The binder covered a mixed surface on its target, a transcription elongation factor family protein from Alteromonadales. Nonpolar and aromatic side chains from helices, strands and loops shared this surface with several aspartates and a few basic residues.

Target sequence: MGENMNTRPNIVISCVDMAVIEHHLDETRLPREFLDELEVELARAKIVEPNVMPANVACLNRQVTFKVLETGKVFTKTLTAPDQVDKYDDSLSVFAPLGAALIGLSVGQSIQWKTNRGLQSVEIVHVAS

Starting minibinder, 63 residues: NEEEEEEEVIKIIAYLAYLLGDNYIYDIYLDIFYSLKDKGVSPKFIIKLLYKFARDYWRIFND

The two are predicted to dock like this:
Amino acid sequence: MGENMNTRPNIVISCVDMAVIEHHLDETRLPREFLDELEVELARAKIVEPNVMPANVACLNRQVTFKVLETGKVFTKTLTAPDQVDKYDDSLSVFAPLGAALIGLSVGQSIQWKTNRGLQSVEIVHVAS
Amino acid sequence: NEEEEEEEVIKIIAYLAYLLGDNYIYDIYLDIFYSLKDKGVSPKFIIKLLYKFARDYWRIFND
């Protein structure tokens, strides 16, 4: 997930999703620099029980519709753990930079991150729960 | 053999990372490949998924 240089919104993650993510952090072959950045992001999360997880928050196994603010293009992806990317036709791994940027965001929140084409900004426009 | 098949997958992943111009793509797709292989998904199917993910990445972050 490259370095996120801008304002980082508060995120909400269920304790079940956090446990899944943490398990994969222990098993992943990703570069340490990427993992450290992701762990910093996750450390800011408000951890909640699944039964009080808001319906409008991007989390594992929910379809998330987001807008790339620079282009206005809209996409829908289902966030997954890396070993479950074969589960949905529109899977996006939470360990891919875009997936890591989206996890825990609520409808109406946006985040900016660096890509090979410069800074990109996405806004959550819908979550199907 | 498994060694030759794995080498071919690594070459494909390197090629996709080269096309997309993002060094993290190589590591991300390699991690996906082994995560799915470890649970028994066929390499042919995994490669198909990786091509799809590369196309999606390009569409999201290009023109």

Every structure and every effect on binding described here was computed, and none was measured.

At the start, the binder's second helix lay against target L30, P31, F34, A96 and P97 and reached target D83, V85 and D86. Its third helix also met target V85 and D86, then continued across K77, F75, L98 and W113. Each variant carried mutations in the binder and was made from, and compared with, the running best, initially the starting design.

K39R, in the second helix, left predicted affinity about the same. Like the lysine, the arginine formed a salt bridge with target D86 and a hydrogen bond to the backbone of target D83. It also rested against D83, and binder D63 paired with target K73, but these additions brought no clear benefit. The lysine was kept.

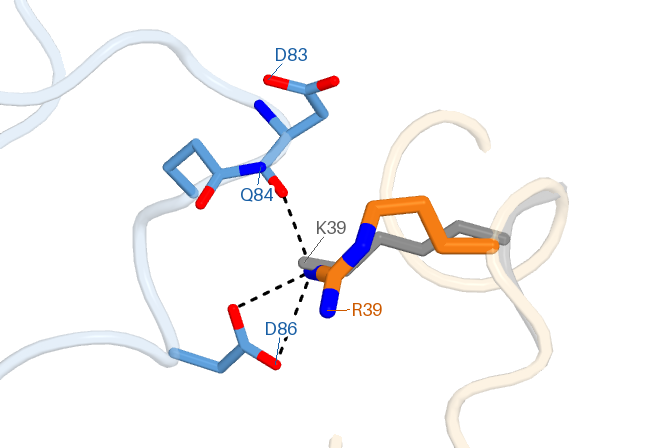
K39R beside target D83, Q84 and D86, with the old side chain in gray, the new one in orange and target residues in blue. Throughout, dashed lines are the polar contacts of just the one model drawn; the discussion ignores those that don't recur across predictions.

Y24M, in the same helix, was predicted to diminish binding greatly. The tyrosine had rested on target P31 and F34. The variant could not be placed reliably on the target, so the methionine's contacts were unknown. In this particular sequence, the ring may have helped to seat the helix. The mutation was dropped.

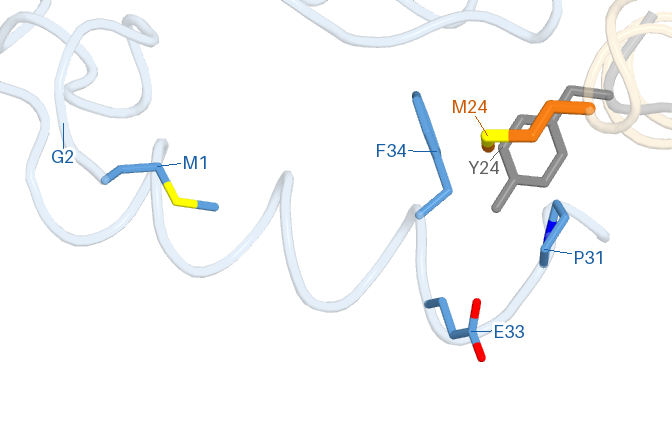
Y24M with nearby target residues, including P31, E33 and F34.

With F53T, in the third helix, the design ranked about level. The phenylalanine had touched target V85, whereas the threonine found no lasting partner. Among other shifts, binder I32 gained a contact with V85 and binder L36 lost one. The large ring appeared dispensable, but the starting design remained the running best.

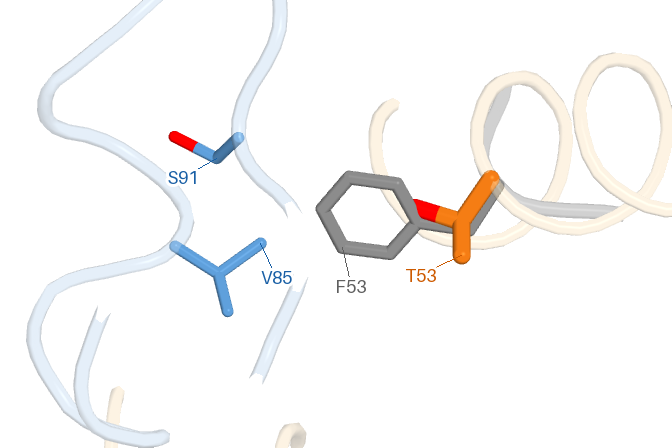
F53T near target V85 and S91.

L20I, S35F and F53W, one in each helix, together ranked far lower and were discarded. Binder L20 had made no stable contact, S35 had touched target D83, and F53 had touched target V85. No dependable arrangement of the complex emerged. The two larger aromatic side chains may have crowded the interface, though no single mutation could be blamed.

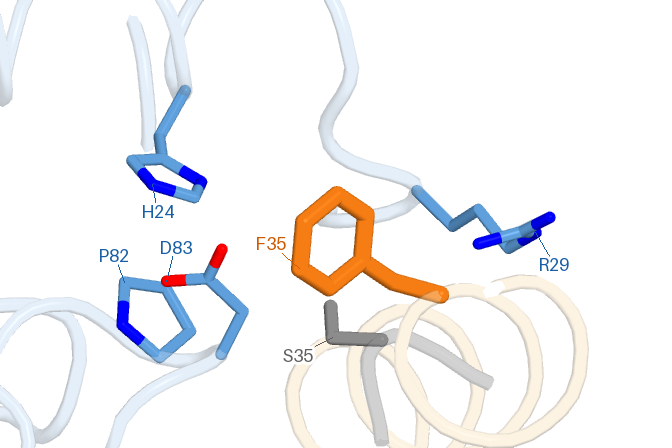
S35F, with the variant superimposed on the earlier design's pose, near target H24, R29, P82 and D83.

K39E made predicted affinity fall steeply. The lysine had paired with target D86 and bonded to the backbone of target D83, while the variant's position on the target was uncertain. A glutamate would bring a negative charge toward two aspartates, so repulsion was a plausible cause, consistent with the tolerance for arginine. The lysine stayed.

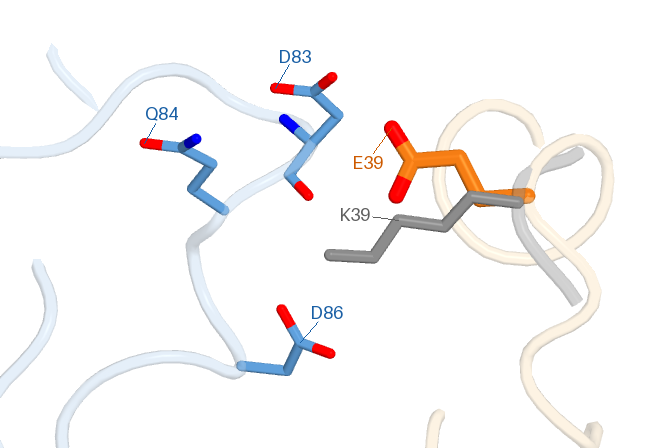
K39E, overlaid on the earlier design's pose, beside target D83, Q84 and D86.

D27Y, in the second helix, was predicted to boost binding. Both side chains lay against target P31, but an aromatic ring offers proline a broader nonpolar face than aspartate does, which may explain the gain. Binder Y24 also reached target P97, while hydrogen bonds from binder D31 to the target R29 backbone and from binder N62 to target R117 disappeared. This variant became the running best.

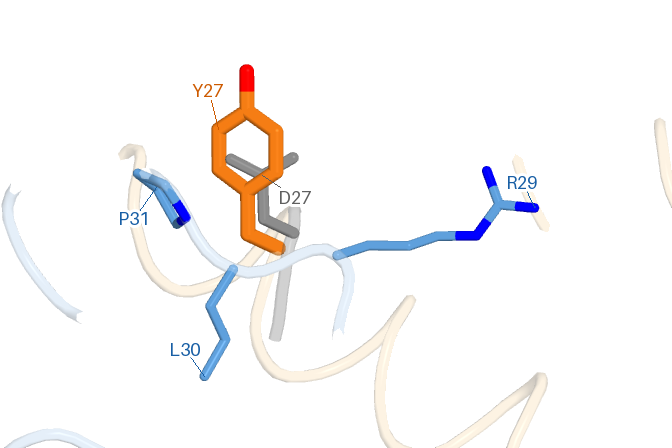
D27Y next to target R29, L30 and P31.

R59H, in the third helix, made no appreciable difference to predicted affinity and was not kept. Arginine and histidine each only grazed target F75, suggesting a position at the rim of the interface. Binder D56 stopped packing against target K77, at no evident cost.

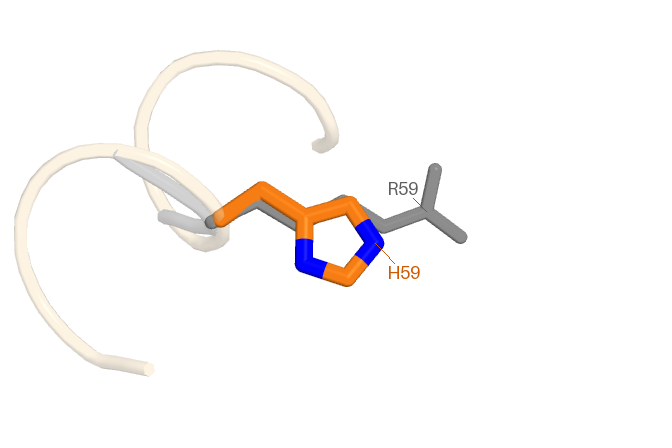
R59H, with no target residue near enough to be drawn.

A variant combining Y24E, R59T and F61S was less likely to bind, by the model. Binder E24 held on to target F34 but lost P97. Binder S61, at the end of the third helix, kept target W113 but lost L98. Fresh contacts, including binder T59 with target F75 and binder Y57 with target W113, did not compensate. Removing two rings from nonpolar patches probably hurt, although their effects were not separated. All three mutations were dropped.

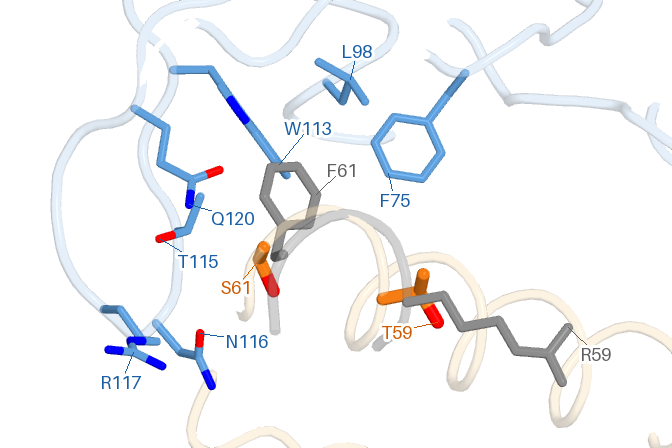
F61S and R59T among target residues including F75, L98, W113 and Q120.

S35R, in the second helix, ranked about the same as the running best. The arginine retained the serine's contacts with target P82 and D83 and added hydrogen bonds to the side chain and backbone of target H24. The cost of immobilizing a long, charged side chain may have offset those bonds. The serine was retained.

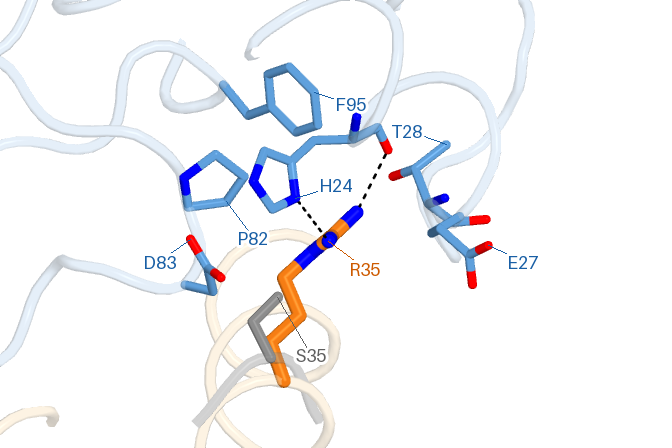
S35R with target H24, E27, T28, P82, D83 and F95.

Predicted affinity was far lower with L36A, one position along. The leucine had fitted against target D83, V85 and D86, whereas the alanine only brushed P82 and D83. Other binder residues picked up contacts nearby, but binder I60 lost target L98. A methyl group was apparently too small to fill the leucine's space, and the mutation was rejected.

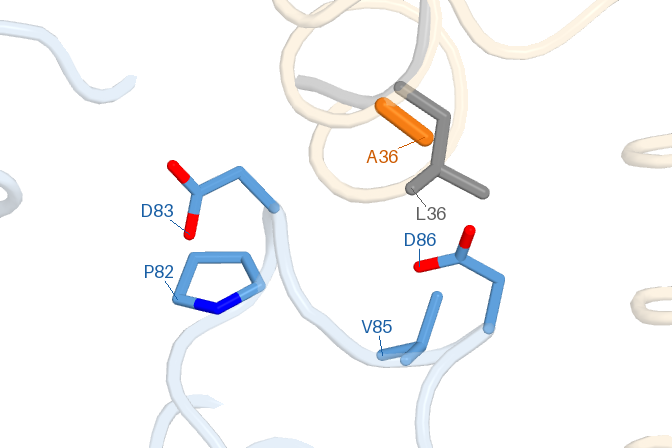
L36A beside target P82, D83, V85 and D86.

K39M lowered predicted affinity and was not carried forward. The methionine lay against target D83 but could supply neither the hydrogen bond to its backbone nor the salt bridge with target D86. Since methionine is similar to lysine in length, this result, alongside those for arginine and glutamate, pointed to positive charge as the useful property.

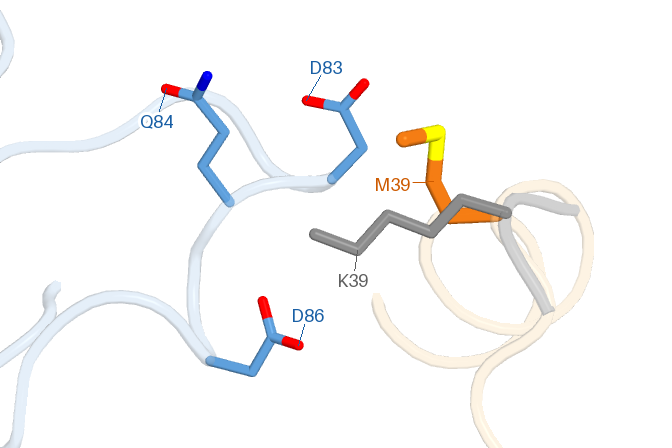
K39M facing target D83, Q84 and D86.

With L20Q, in the first helix, the design was about as likely to bind, by the model. In the running best, L20 made a backbone hydrogen bond to target R117, and the glutamine had no persistent contact. That bond therefore seemed to contribute little. The running best was unchanged.

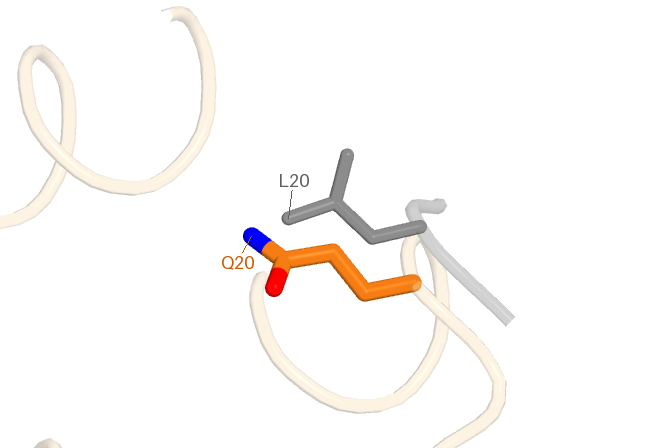
L20Q, with no target residue in drawing range.

I28Y, K52R and F61E together were predicted to diminish binding. Binder Y28 kept target A96 and exchanged L30 for S93 and F95, while binder R52 preserved the hydrogen bond to the target D89 backbone. Binder E61 made backbone hydrogen bonds to target R117 and Q120 but lost L98. A charge beside target W113 or extra bulk at binder position 28 could have been responsible. None of the three was kept.

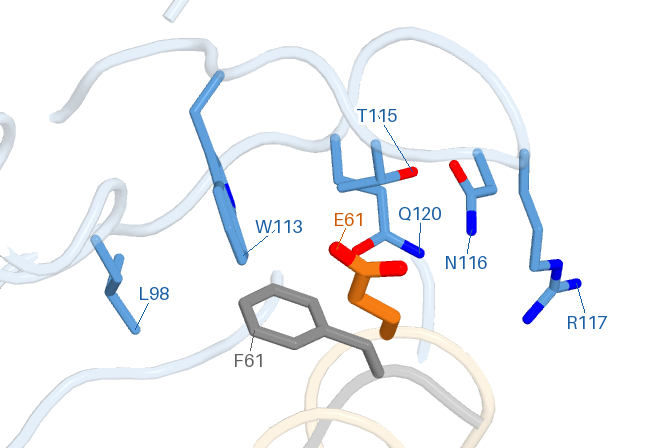
F61E near target residues including L98, W113, R117 and Q120.

With I28V, D38K and R59E, predicted affinity rose. The smaller valine stayed on target A96 and gave up L30. Binder K38 formed a salt bridge with target E27, where the aspartate had lacked a regular partner, and binder E59 skimmed target F75 as the arginine had. The new charge pair was one possible explanation, but the gain belonged to the set. All three joined D27Y in the running best.

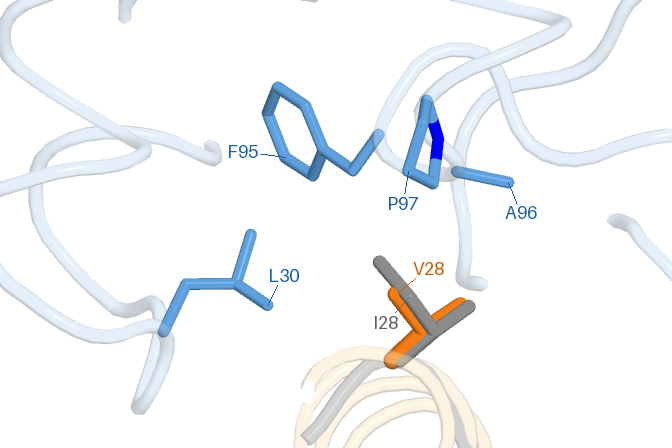
I28V beside target L30, F95, A96 and P97.

Y24M, tried again on this new sequence, ranked higher and was carried forward. Here the tyrosine had touched only target P31, while the methionine reached P31, F34 and P97. Its flexible, nonpolar chain may have fitted the patch better once neighboring binder positions 27 and 28 had changed. The same mutation had ranked far lower in the starting design, so its predicted effect depended on the surrounding sequence.

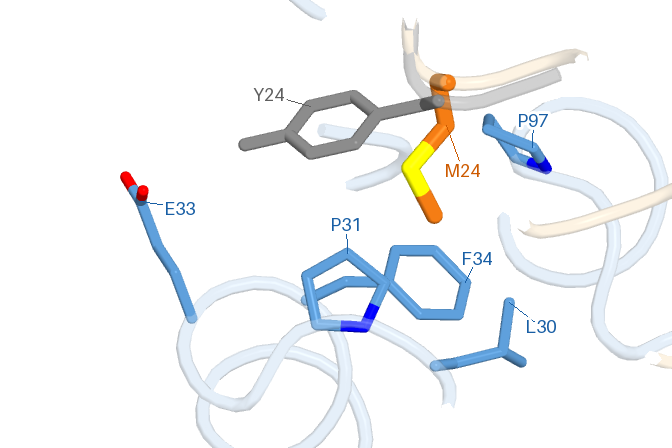
Y24M among target L30, P31, E33, F34 and P97.

Predicted affinity fell with L20I, G21A and E59S, and the set was dropped. Binder I20 and A21 gained backbone hydrogen bonds to target R117 and N116, respectively, and S59 remained at the fringe of target K73 and F75. Elsewhere, binder D31 lost its hydrogen bond and packing with target H24. Replacing a flexible loop glycine might have shifted the second helix, but the contacts did not identify a cause.

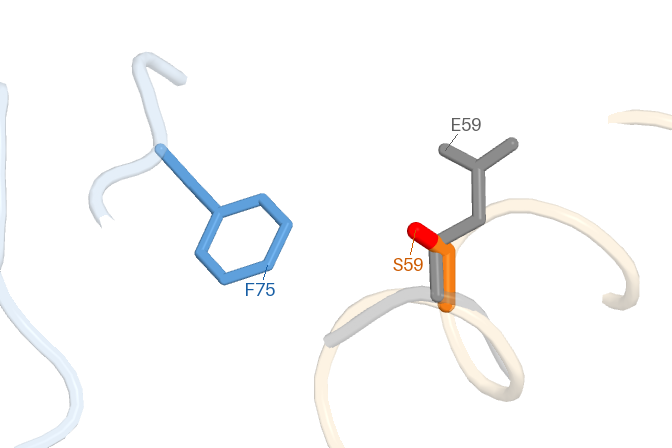
E59S near target F75.

The combination of V41A, E59A and F61Y ranked lower. Binder A41, in a loop, lost a marginal contact with target D86, and position 59 stayed peripheral. Binder Y61 kept target W113 and gained T115, but lost L98, Q120 and the backbone hydrogen bond to R117. Binder D31 again parted from target H24. The added hydroxyl may have displaced the ring, though this was not tested alone. The running best stood.

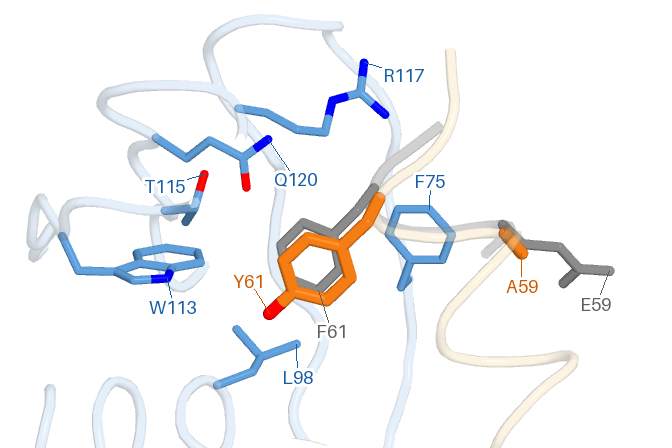
F61Y and E59A with target F75, L98, W113, T115, R117 and Q120.

D31L, in the second helix, made the design less likely to bind, by the model. The aspartate had hydrogen-bonded to target H24 and T28. The leucine instead nestled against target T28, L30, P82 and F95. Nonpolar packing apparently could not replace those polar bonds, and the aspartate was kept.

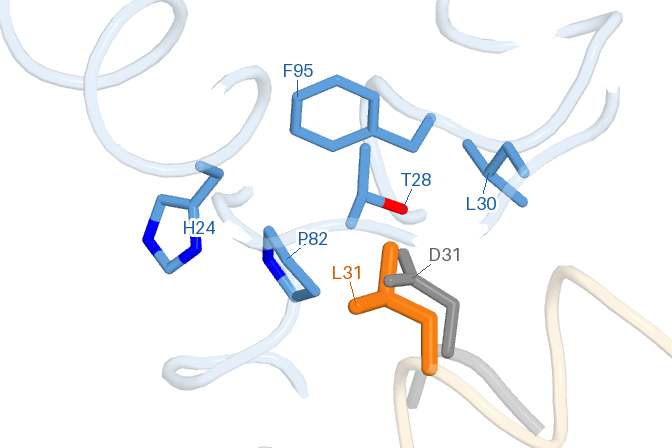
D31L among target H24, T28, L30, P82 and F95.

K38D, which restored the original residue, left predicted affinity essentially unchanged. The salt bridge with target E27 vanished, and binder Y34 regained contact with target R29. The bridge thus seemed unnecessary in this sequence, suggesting that the earlier gain owed more to I28V, R59E or both. The running best kept its lysine.

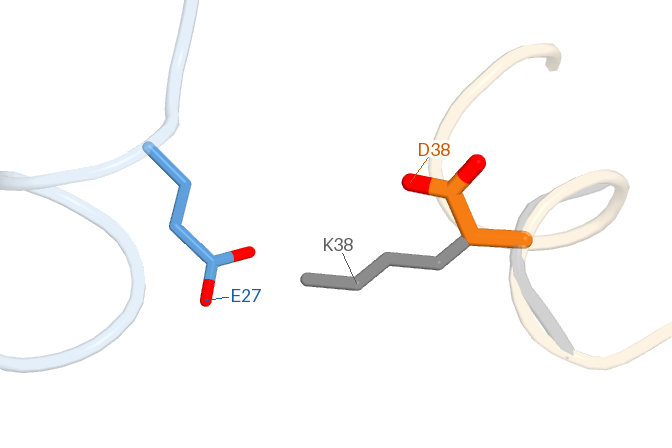
K38D opposite target E27.

The best design overall carried Y24M, D27Y, I28V, D38K and R59E. It ranked far higher than the starting design, and its interface was predicted with confidence.

Final sequence: NEEEEEEEVIKIIAYLAYLLGDNMIYYVYLDIFYSLKKKGVSPKFIIKLLYKFARDYWEIFND

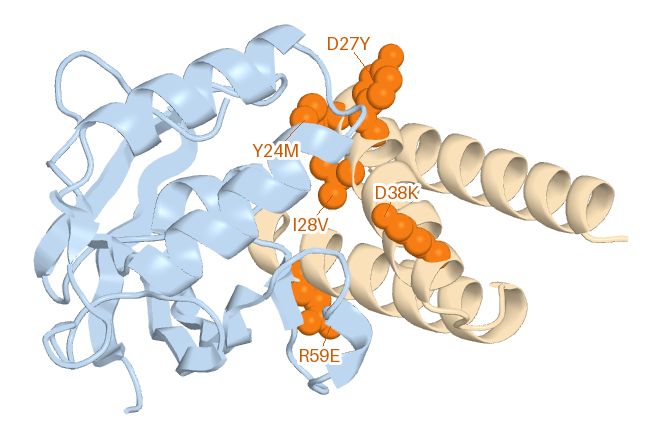
The whole final complex, with the target in pale blue, the binder in pale orange and side chains that differ from the start as orange spheres.

On this target, the predictions favored a binder anchored at the acidic patch around target D83, V85 and D86. That called for a substantial nonpolar side chain such as leucine at binder position 36 and a positive one, lysine or arginine, at 39. They also favored aspartate at binder position 31, hydrogen-bonded to target H24 and T28. Near target P31, tyrosine was preferred at binder position 27, and methionine was preferred at 24 only in the later sequence containing Y27 and V28. At the other end, binder F61 on target L98 and W113 appeared worth preserving: every replacement lost L98 and ranked lower, although each came with other mutations.

The changes to avoid, by the model, were shrinking binder position 36 to alanine, removing or reversing the charge at 39, and trading the hydrogen bonds at 31 for nonpolar bulk. The single substitutions tried at binder positions 20, 35, 38, 53 and 59 mattered little, even when they added or removed a hydrogen bond or salt bridge.